Scientist: The target is the U3 small nucleolar RNA-associated protein 6 N-terminal domain-containing protein from Cryptophyceae.

Target sequence: MADAVQVLIEEMVPELQELGEHKLLTKEEIRTIVKRRTDFEYRLRKRAAEKNDFMKYIEYEDALDKLLCARKNKLAKKIKFRDSKFASIKNIHFIYERCLRKFKQDIGLWLEWIAFAKSQKSTKMLSKILARALQVM

Starting minibinder sequence: SSDNIEYLARLLEENGGDSSAAYEEAEERKDRDGKPPFSKAFILLFAIFLEFLEDAEAPERAEAMEILRAVLRD

All structures and binding outcomes here are computed predictions, not experimental measurements.

In the binder, F49 rests against target L130 and L134. What's the predicted binding outcome of F49E?

Colleague: A large reduction, so the starting design stays. The mutant cannot be placed reliably on the target. Glutamate probably fails because it removes a hydrophobic ring and puts a charge beside leucines that cannot compensate for it.

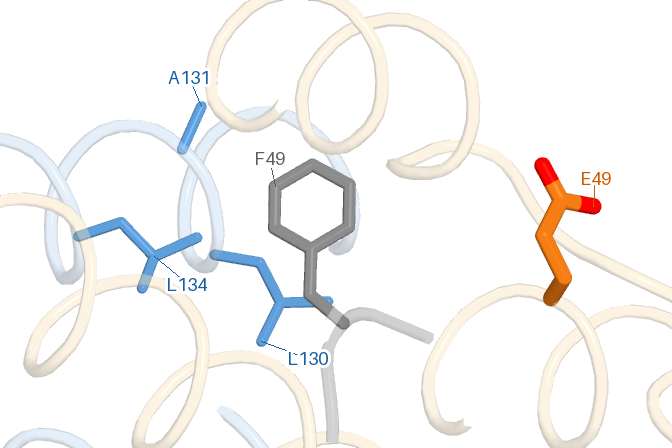
F49E overlaid on the earlier pose, with the old side chain gray, the new one orange, and target L130, A131 and L134 blue. Throughout, dashed lines are the polar contacts of just the one model drawn; the text goes by what most predictions agree on, which may be fewer bonds.

Scientist: Binder L45 touches target I107, A133, L134 and M137, binder F49 meets those same leucines as before, and binder E51 grazes target K118. Estimate whether combining L45V, F49M and E51W improves, impairs or maintains binding.

Colleague: It likely impairs binding severely, and none is kept. No dependable binding arrangement is predicted. Reshaping two central hydrophobic residues may spoil the fit, but no single swap can be blamed.

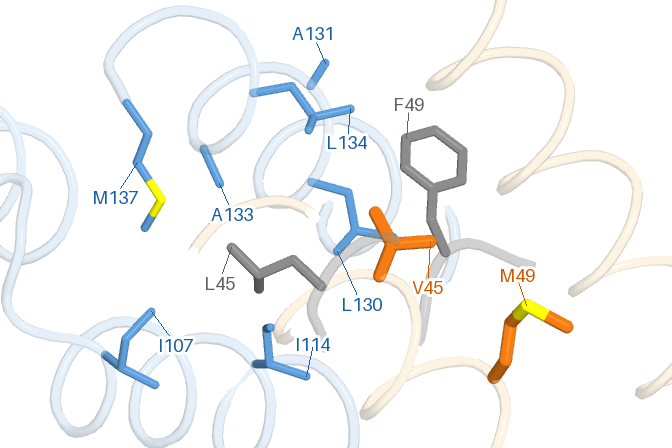
L45V and F49M with target I107, I114, L130, A133, L134 and M137.

Scientist: Binder V71, in helix 4, contacts target L134 and Q135. Is V71A an improvement or a regression?

Colleague: A predicted improvement, making this the best design so far. Alanine sits against target A131 and Q135, with a backbone hydrogen bond to Q135. Binder F46 gains target L134, binder E63 gains target K124, and binder I67 moves from target A131 to K128, while binder L44 loses target L111. The smaller side chain may let helix 4 settle closer.

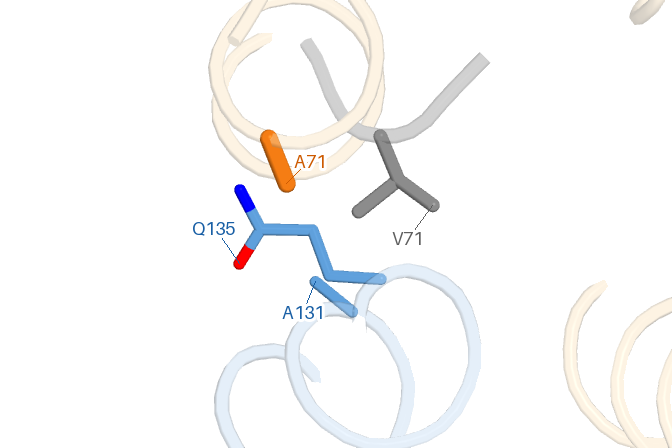
V71A with target A131 and Q135, the old binder overlaid on the new pose.

Scientist: Binder E60, also in helix 4, only brushes target T123. Would E60Y hurt the binder's grip?

Colleague: Yes, it is predicted to weaken binding, so E60 stays. Tyrosine makes fuller contact with target T123, and binder F49 reaches target A131, but binder I67 loses target K128. The contacts don't clearly explain the decline.

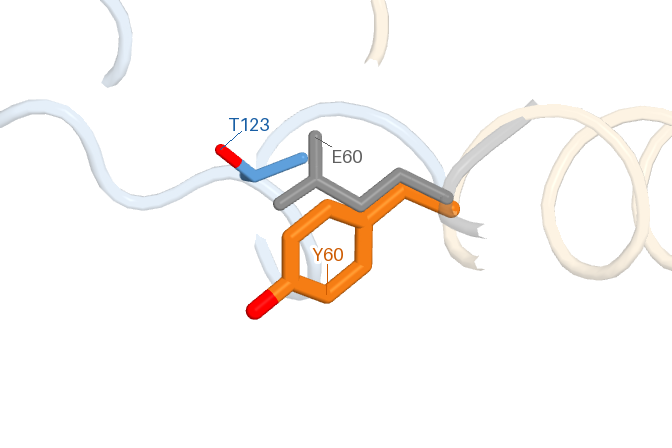
E60Y beside target T123.

Scientist: One turn along, binder A64 lightly touches target S127. What's the binding outcome of A64E?

Colleague: A predicted reduction, and the swap is dropped. Glutamate hydrogen-bonds to target S127, and binder F49 gains target A131, but binder F46, E63 and I67 lose target L134, K124 and K128, respectively. Fitting in the longer side chain may cost more than the hydrogen bond returns.

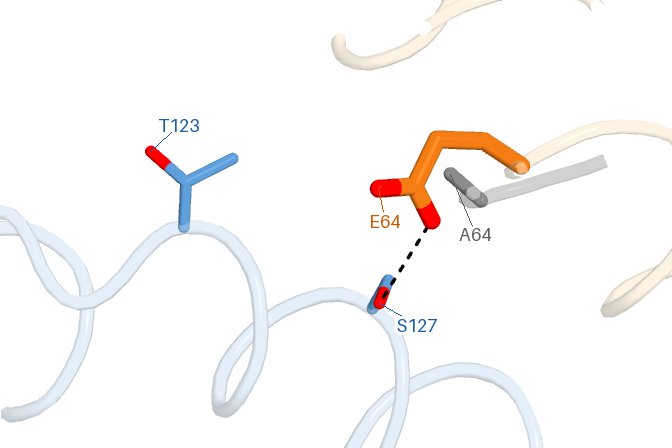
A64E with target T123 and S127.

Scientist: Binder I67 leans on target K128. Do you expect I67R to improve, impair or maintain binding?

Colleague: I expect it to improve binding, and it joins V71A in the best design so far. Arginine lies along target K128 and A131 and hydrogen-bonds to target S127. Binder L68 gains target L134, while binder E63 loses target K124. Arginine plausibly suits this mixed surface because its long stem can pack while its tip reaches a hydroxyl.

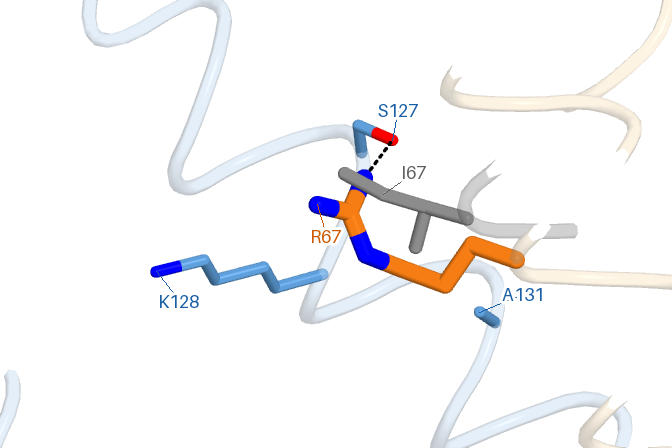
I67R with target S127, K128 and A131.

Scientist: In helix 3, binder I48 contacts target L130. Is I48E an improvement or a regression over the best design so far?

Colleague: Neither; predicted binding is on par, so I48 stays. The leucine contact gives way to a salt bridge with target K118, which binder E51 now pairs with too. Charge pairing may roughly repay the lost hydrophobic contact.

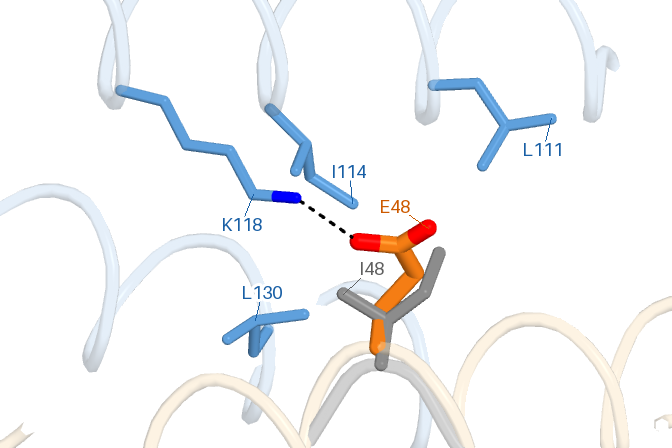
I48E with target L111, I114, K118 and L130.

Scientist: Binder E60 now skims target T123 and K124. Would E60S hurt the grip?

Colleague: Yes, modelled binding weakens, and glutamate remains. Serine has no lasting contact with the target. Binder F49 gains target A131 and binder L72 gains target L134, but binder F46 loses that leucine, and binder R67 loses both target K128 and its hydrogen bond to S127. Since tyrosine and serine both fare worse, the negative charge near target K124 may matter.

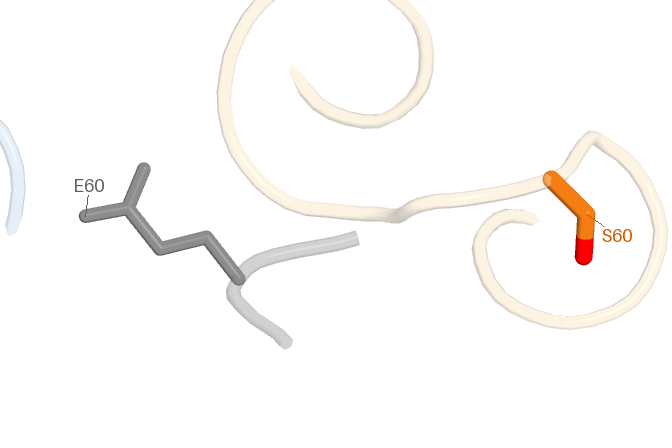
E60S with the old binder overlaid on the new pose and no target residue near enough to draw.

Scientist: In the current design, binder L44 again lies against target L111. What's the binding outcome of L44V?

Colleague: No meaningful shift is predicted, and the swap isn't adopted. The shorter valine makes no consistent contact with the target, which suggests that reaching target L111 from here contributes little.

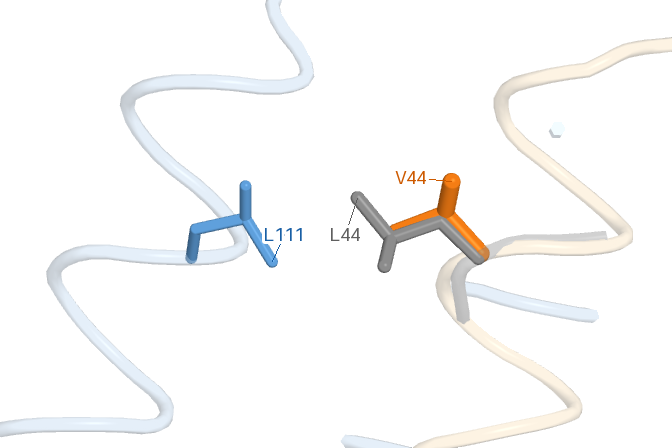
L44V beside target L111.

Scientist: Binder L45 nestles among target I107, A133, L134 and M137. Estimate whether L45M improves, impairs or maintains binding.

Colleague: It is predicted to maintain binding, so leucine remains. Methionine trades target M137 for W110, L111 and I114. Binder F49 gains target A131, but binder F46 and L68 lose target L134, and binder R67 leaves target A131 and has its positive charge near that of target K128. The flexible chain's wider reach seems offset by these disturbances.

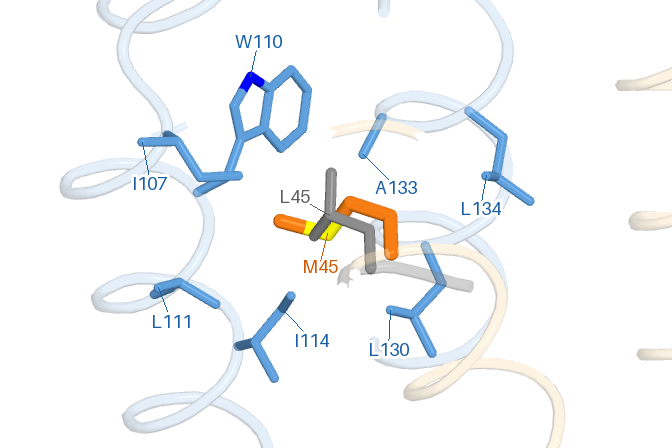
L45M with target I107, W110, L111, I114, A133 and L134.

Scientist: Binder F42, in helix 3, presses against target L134. Is the F42V mutant an improvement or a regression?

Colleague: A large predicted regression, so F42 stays. Valine touches target L134 and M137, but its neighbours rearrange. Binder L45 trades target A133 and L134 for W110 and L111, and binder F46 moves from target L134 to L130. The bulky ring may be needed to keep the helix aligned over target L134.

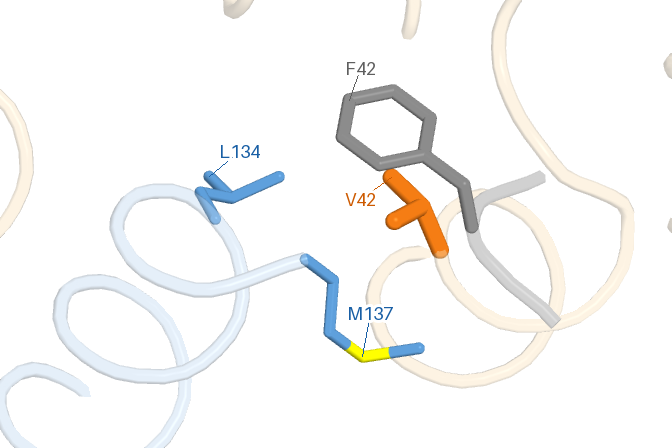
F42V with target L134 and M137.

Scientist: Binder F46 touches target L134, binder F52 sits among target T123, L126, S127 and L130, and binder A56, in the loop after helix 3, has no regular partner on the target. Would F46M, F52H and A56L together hurt the grip?

Colleague: No, they are predicted to improve it, and all three enter the best design so far. Methionine keeps target L134, histidine keeps the old ring's contacts and adds a hydrogen bond to target S127, and leucine reaches target T123. Binder L68 gains target A131, while binder R67 gives up its hydrogen bond to target S127. A polar ring may suit this partly polar site, and the loop contact may help, but the effects cannot be separated.

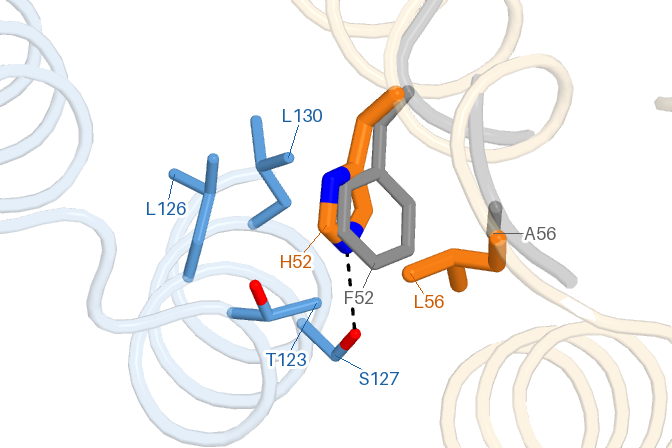
F52H and A56L with target T123, L126, S127 and L130.

Scientist: Binder L45 still meets target I107, A133, L134 and M137. What's the binding outcome of L45N?

Colleague: A steep predicted reduction, and leucine is kept. The mutant finds no trustworthy position on the target. Asparagine's amide probably lacks hydrogen-bond partners among these nonpolar side chains, whereas hydrophobic methionine is tolerated.

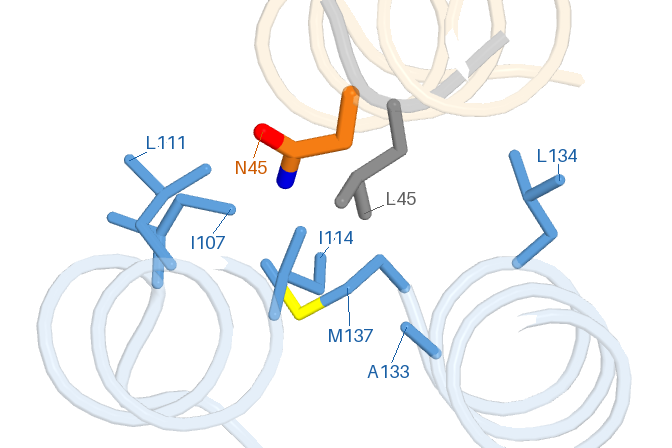
L45N overlaid on the earlier pose, with target I107, L111, I114, A133, L134 and M137.

Scientist: Binder I48 rests on target L130. Do you expect I48L to improve, impair or maintain binding?

Colleague: I expect it to maintain binding, and isoleucine stays. Leucine only grazes target L111, I114, K118 and L130, and binder L56 loses target T123. With glutamate also on par, this position seems not to depend on a snug fit.

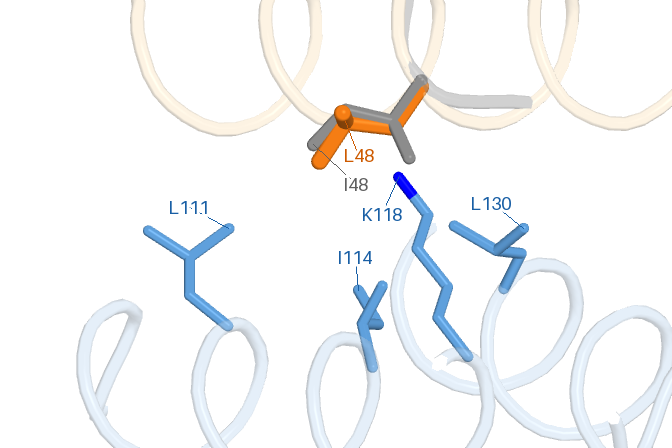
I48L with target L111, I114, K118 and L130.

Scientist: Binder F49 still covers target L130 and L134. In terms of binding, is F49Y an improvement or a regression?

Colleague: Neither; it is predicted to perform on par, so F49 remains. Tyrosine holds both leucines and adds target A131. Binder E63 forms a salt bridge with target K124 and binder R67 touches target S127, but binder L68 loses target A131 and L134. Unlike glutamate, tyrosine preserves the ring, which is probably what these leucines need.

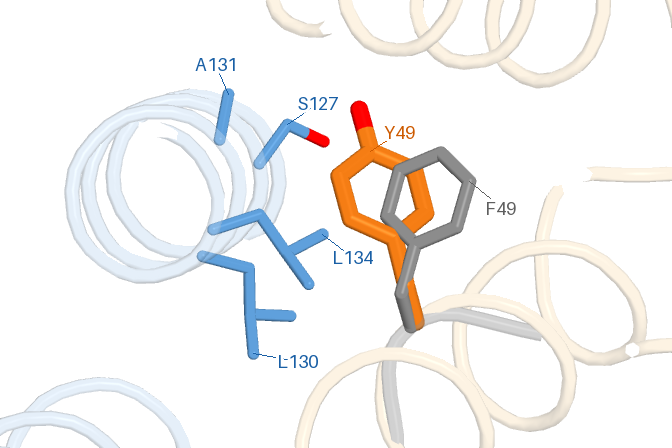
F49Y with target S127, L130, A131 and L134.

Scientist: Binder R67 lies along target K128 and A131. Would R67Y loosen the binder's hold?

Colleague: No, computed binding holds steady, and arginine stays. Tyrosine spans target K124, S127 and K128. Binder E63 gains a salt bridge to target K124, while binder L56 loses target T123 and binder L68 loses target A131. Arginine and tyrosine both offer a packing surface with a polar tip, which may be why either serves.

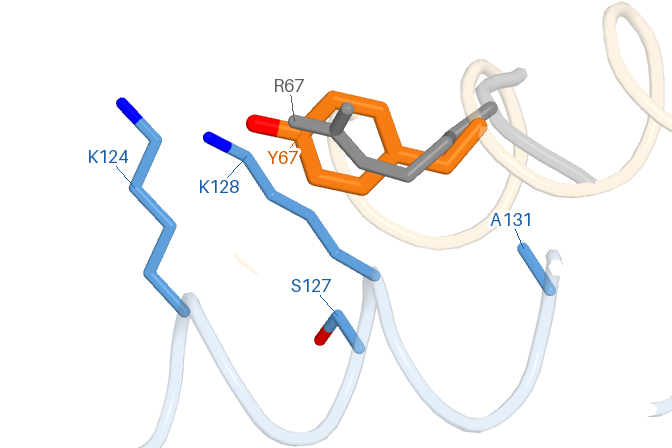
R67Y with target K124, S127, K128 and A131.

Scientist: Binder L50, in helix 3, has no stable target contact. Binder H52 sits among target T123, L126, S127 and L130, hydrogen-bonding to S127, and binder R67 touches target K128 and A131. What's the outcome of combining L50F, H52Q and R67I?

Colleague: A large reduction in predicted binding, and none is carried forward. The binder shifts on the target. Phenylalanine finds no steady partner either, glutamine leaves the histidine's site for target K118, and isoleucine meets target K124 and S127. Binder F42 and M46 gain target L130, while binder L45 trades target A133, L134 and M137 for W110. Losing the ring at 52 may remove an anchor, but this mutant also reverses the favourable I67R, so the cause is uncertain.

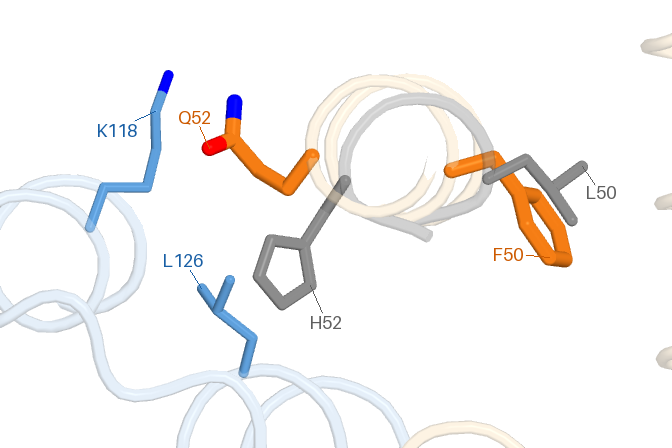
H52Q and L50F with target K118 and L126, the old binder overlaid on the new pose.

Scientist: Binder D31, in helix 2, doesn't steadily touch the target. In helix 3, binder A41 meets target I107 and binder F42 meets target L134. Estimate whether D31E, A41D and F42Y together improve, impair or maintain binding.

Colleague: They are expected to maintain it, so the best design so far is unchanged. Glutamate is likewise uninvolved, aspartate keeps target I107, and tyrosine touches target L134 and M137. Binder A71 loses target A131. Valine at 42 reaches those same two residues yet fares far worse, which hints that aromatic bulk matters there.

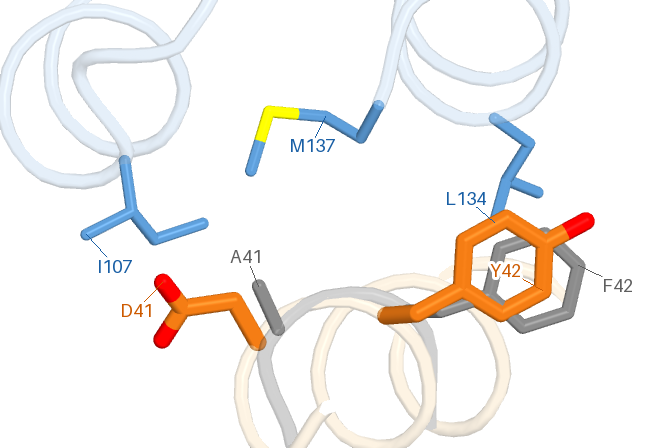
F42Y and A41D with target I107, L134 and M137.

Scientist: Binder L68, in helix 4, sits against target A131 and L134. Is L68K an improvement or a regression?

Colleague: A large predicted regression, so leucine stays. Lysine keeps target L134 but loses A131. That small contact change hardly explains the drop alone; placing a charge against a hydrophobic patch is the likely extra cost.

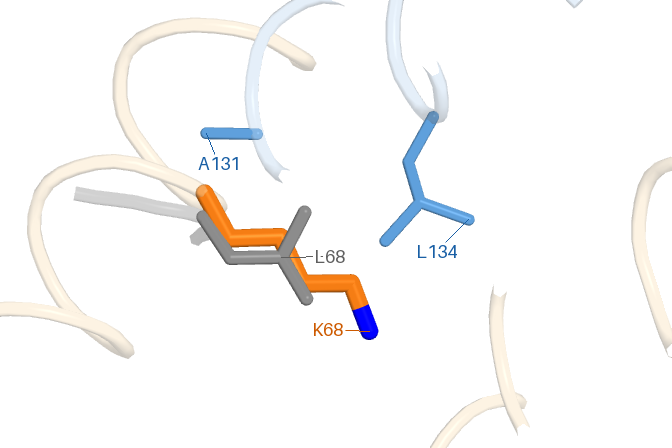
L68K with target A131 and L134.

Scientist: Which design is best overall?

Colleague: The one carrying F46M, F52H, A56L, I67R and V71A. It is predicted to bind far better than the starting design, with a confidently modelled interface.

Final sequence: SSDNIEYLARLLEENGGDSSAAYEEAEERKDRDGKPPFSKAFILLMAIFLEHLEDLEAPERAEAMERLRAALRD

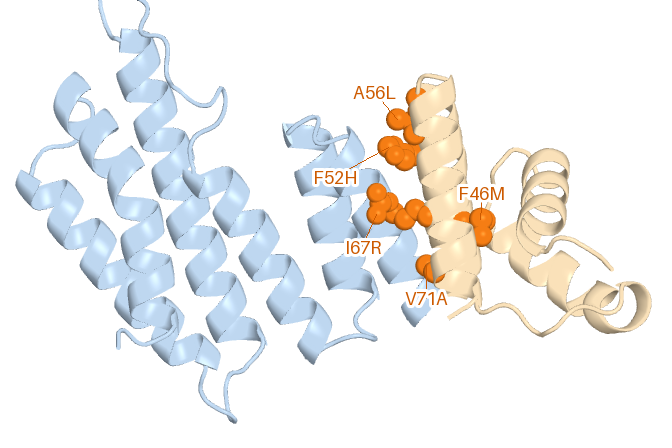
The final complex, with the target pale blue, the binder pale orange, and side chains that differ from the start as orange spheres.

Scientist: So what does this target want from a binder?

Colleague: The predictions favor a hydrophobic face over target L130 and L134, extending toward I107 and M137. Binder positions 42, 45, 49 and 68 carry it, with aromatic rings at 42 and 49, leucine or methionine at 45, and leucine at 68. Small alanine does better than valine at binder position 71, beside target A131 and Q135.

Along the more polar stretch from target T123 to K128, they favor side chains that pack while offering a polar group, such as arginine or tyrosine at binder position 67. Binder H52 fits that pattern, though its benefit appears only together with M46 and L56. Glutamate is preferred at binder position 60, while 44 and 48 tolerate the swaps tried.

On the binder, the predictions argue against charges at 49 or 68, asparagine at 45, valine at 42 and glutamate at 64, and suggest caution about removing the ring at 52. A new hydrogen bond or salt bridge need not improve predicted binding when existing packing is lost to make it.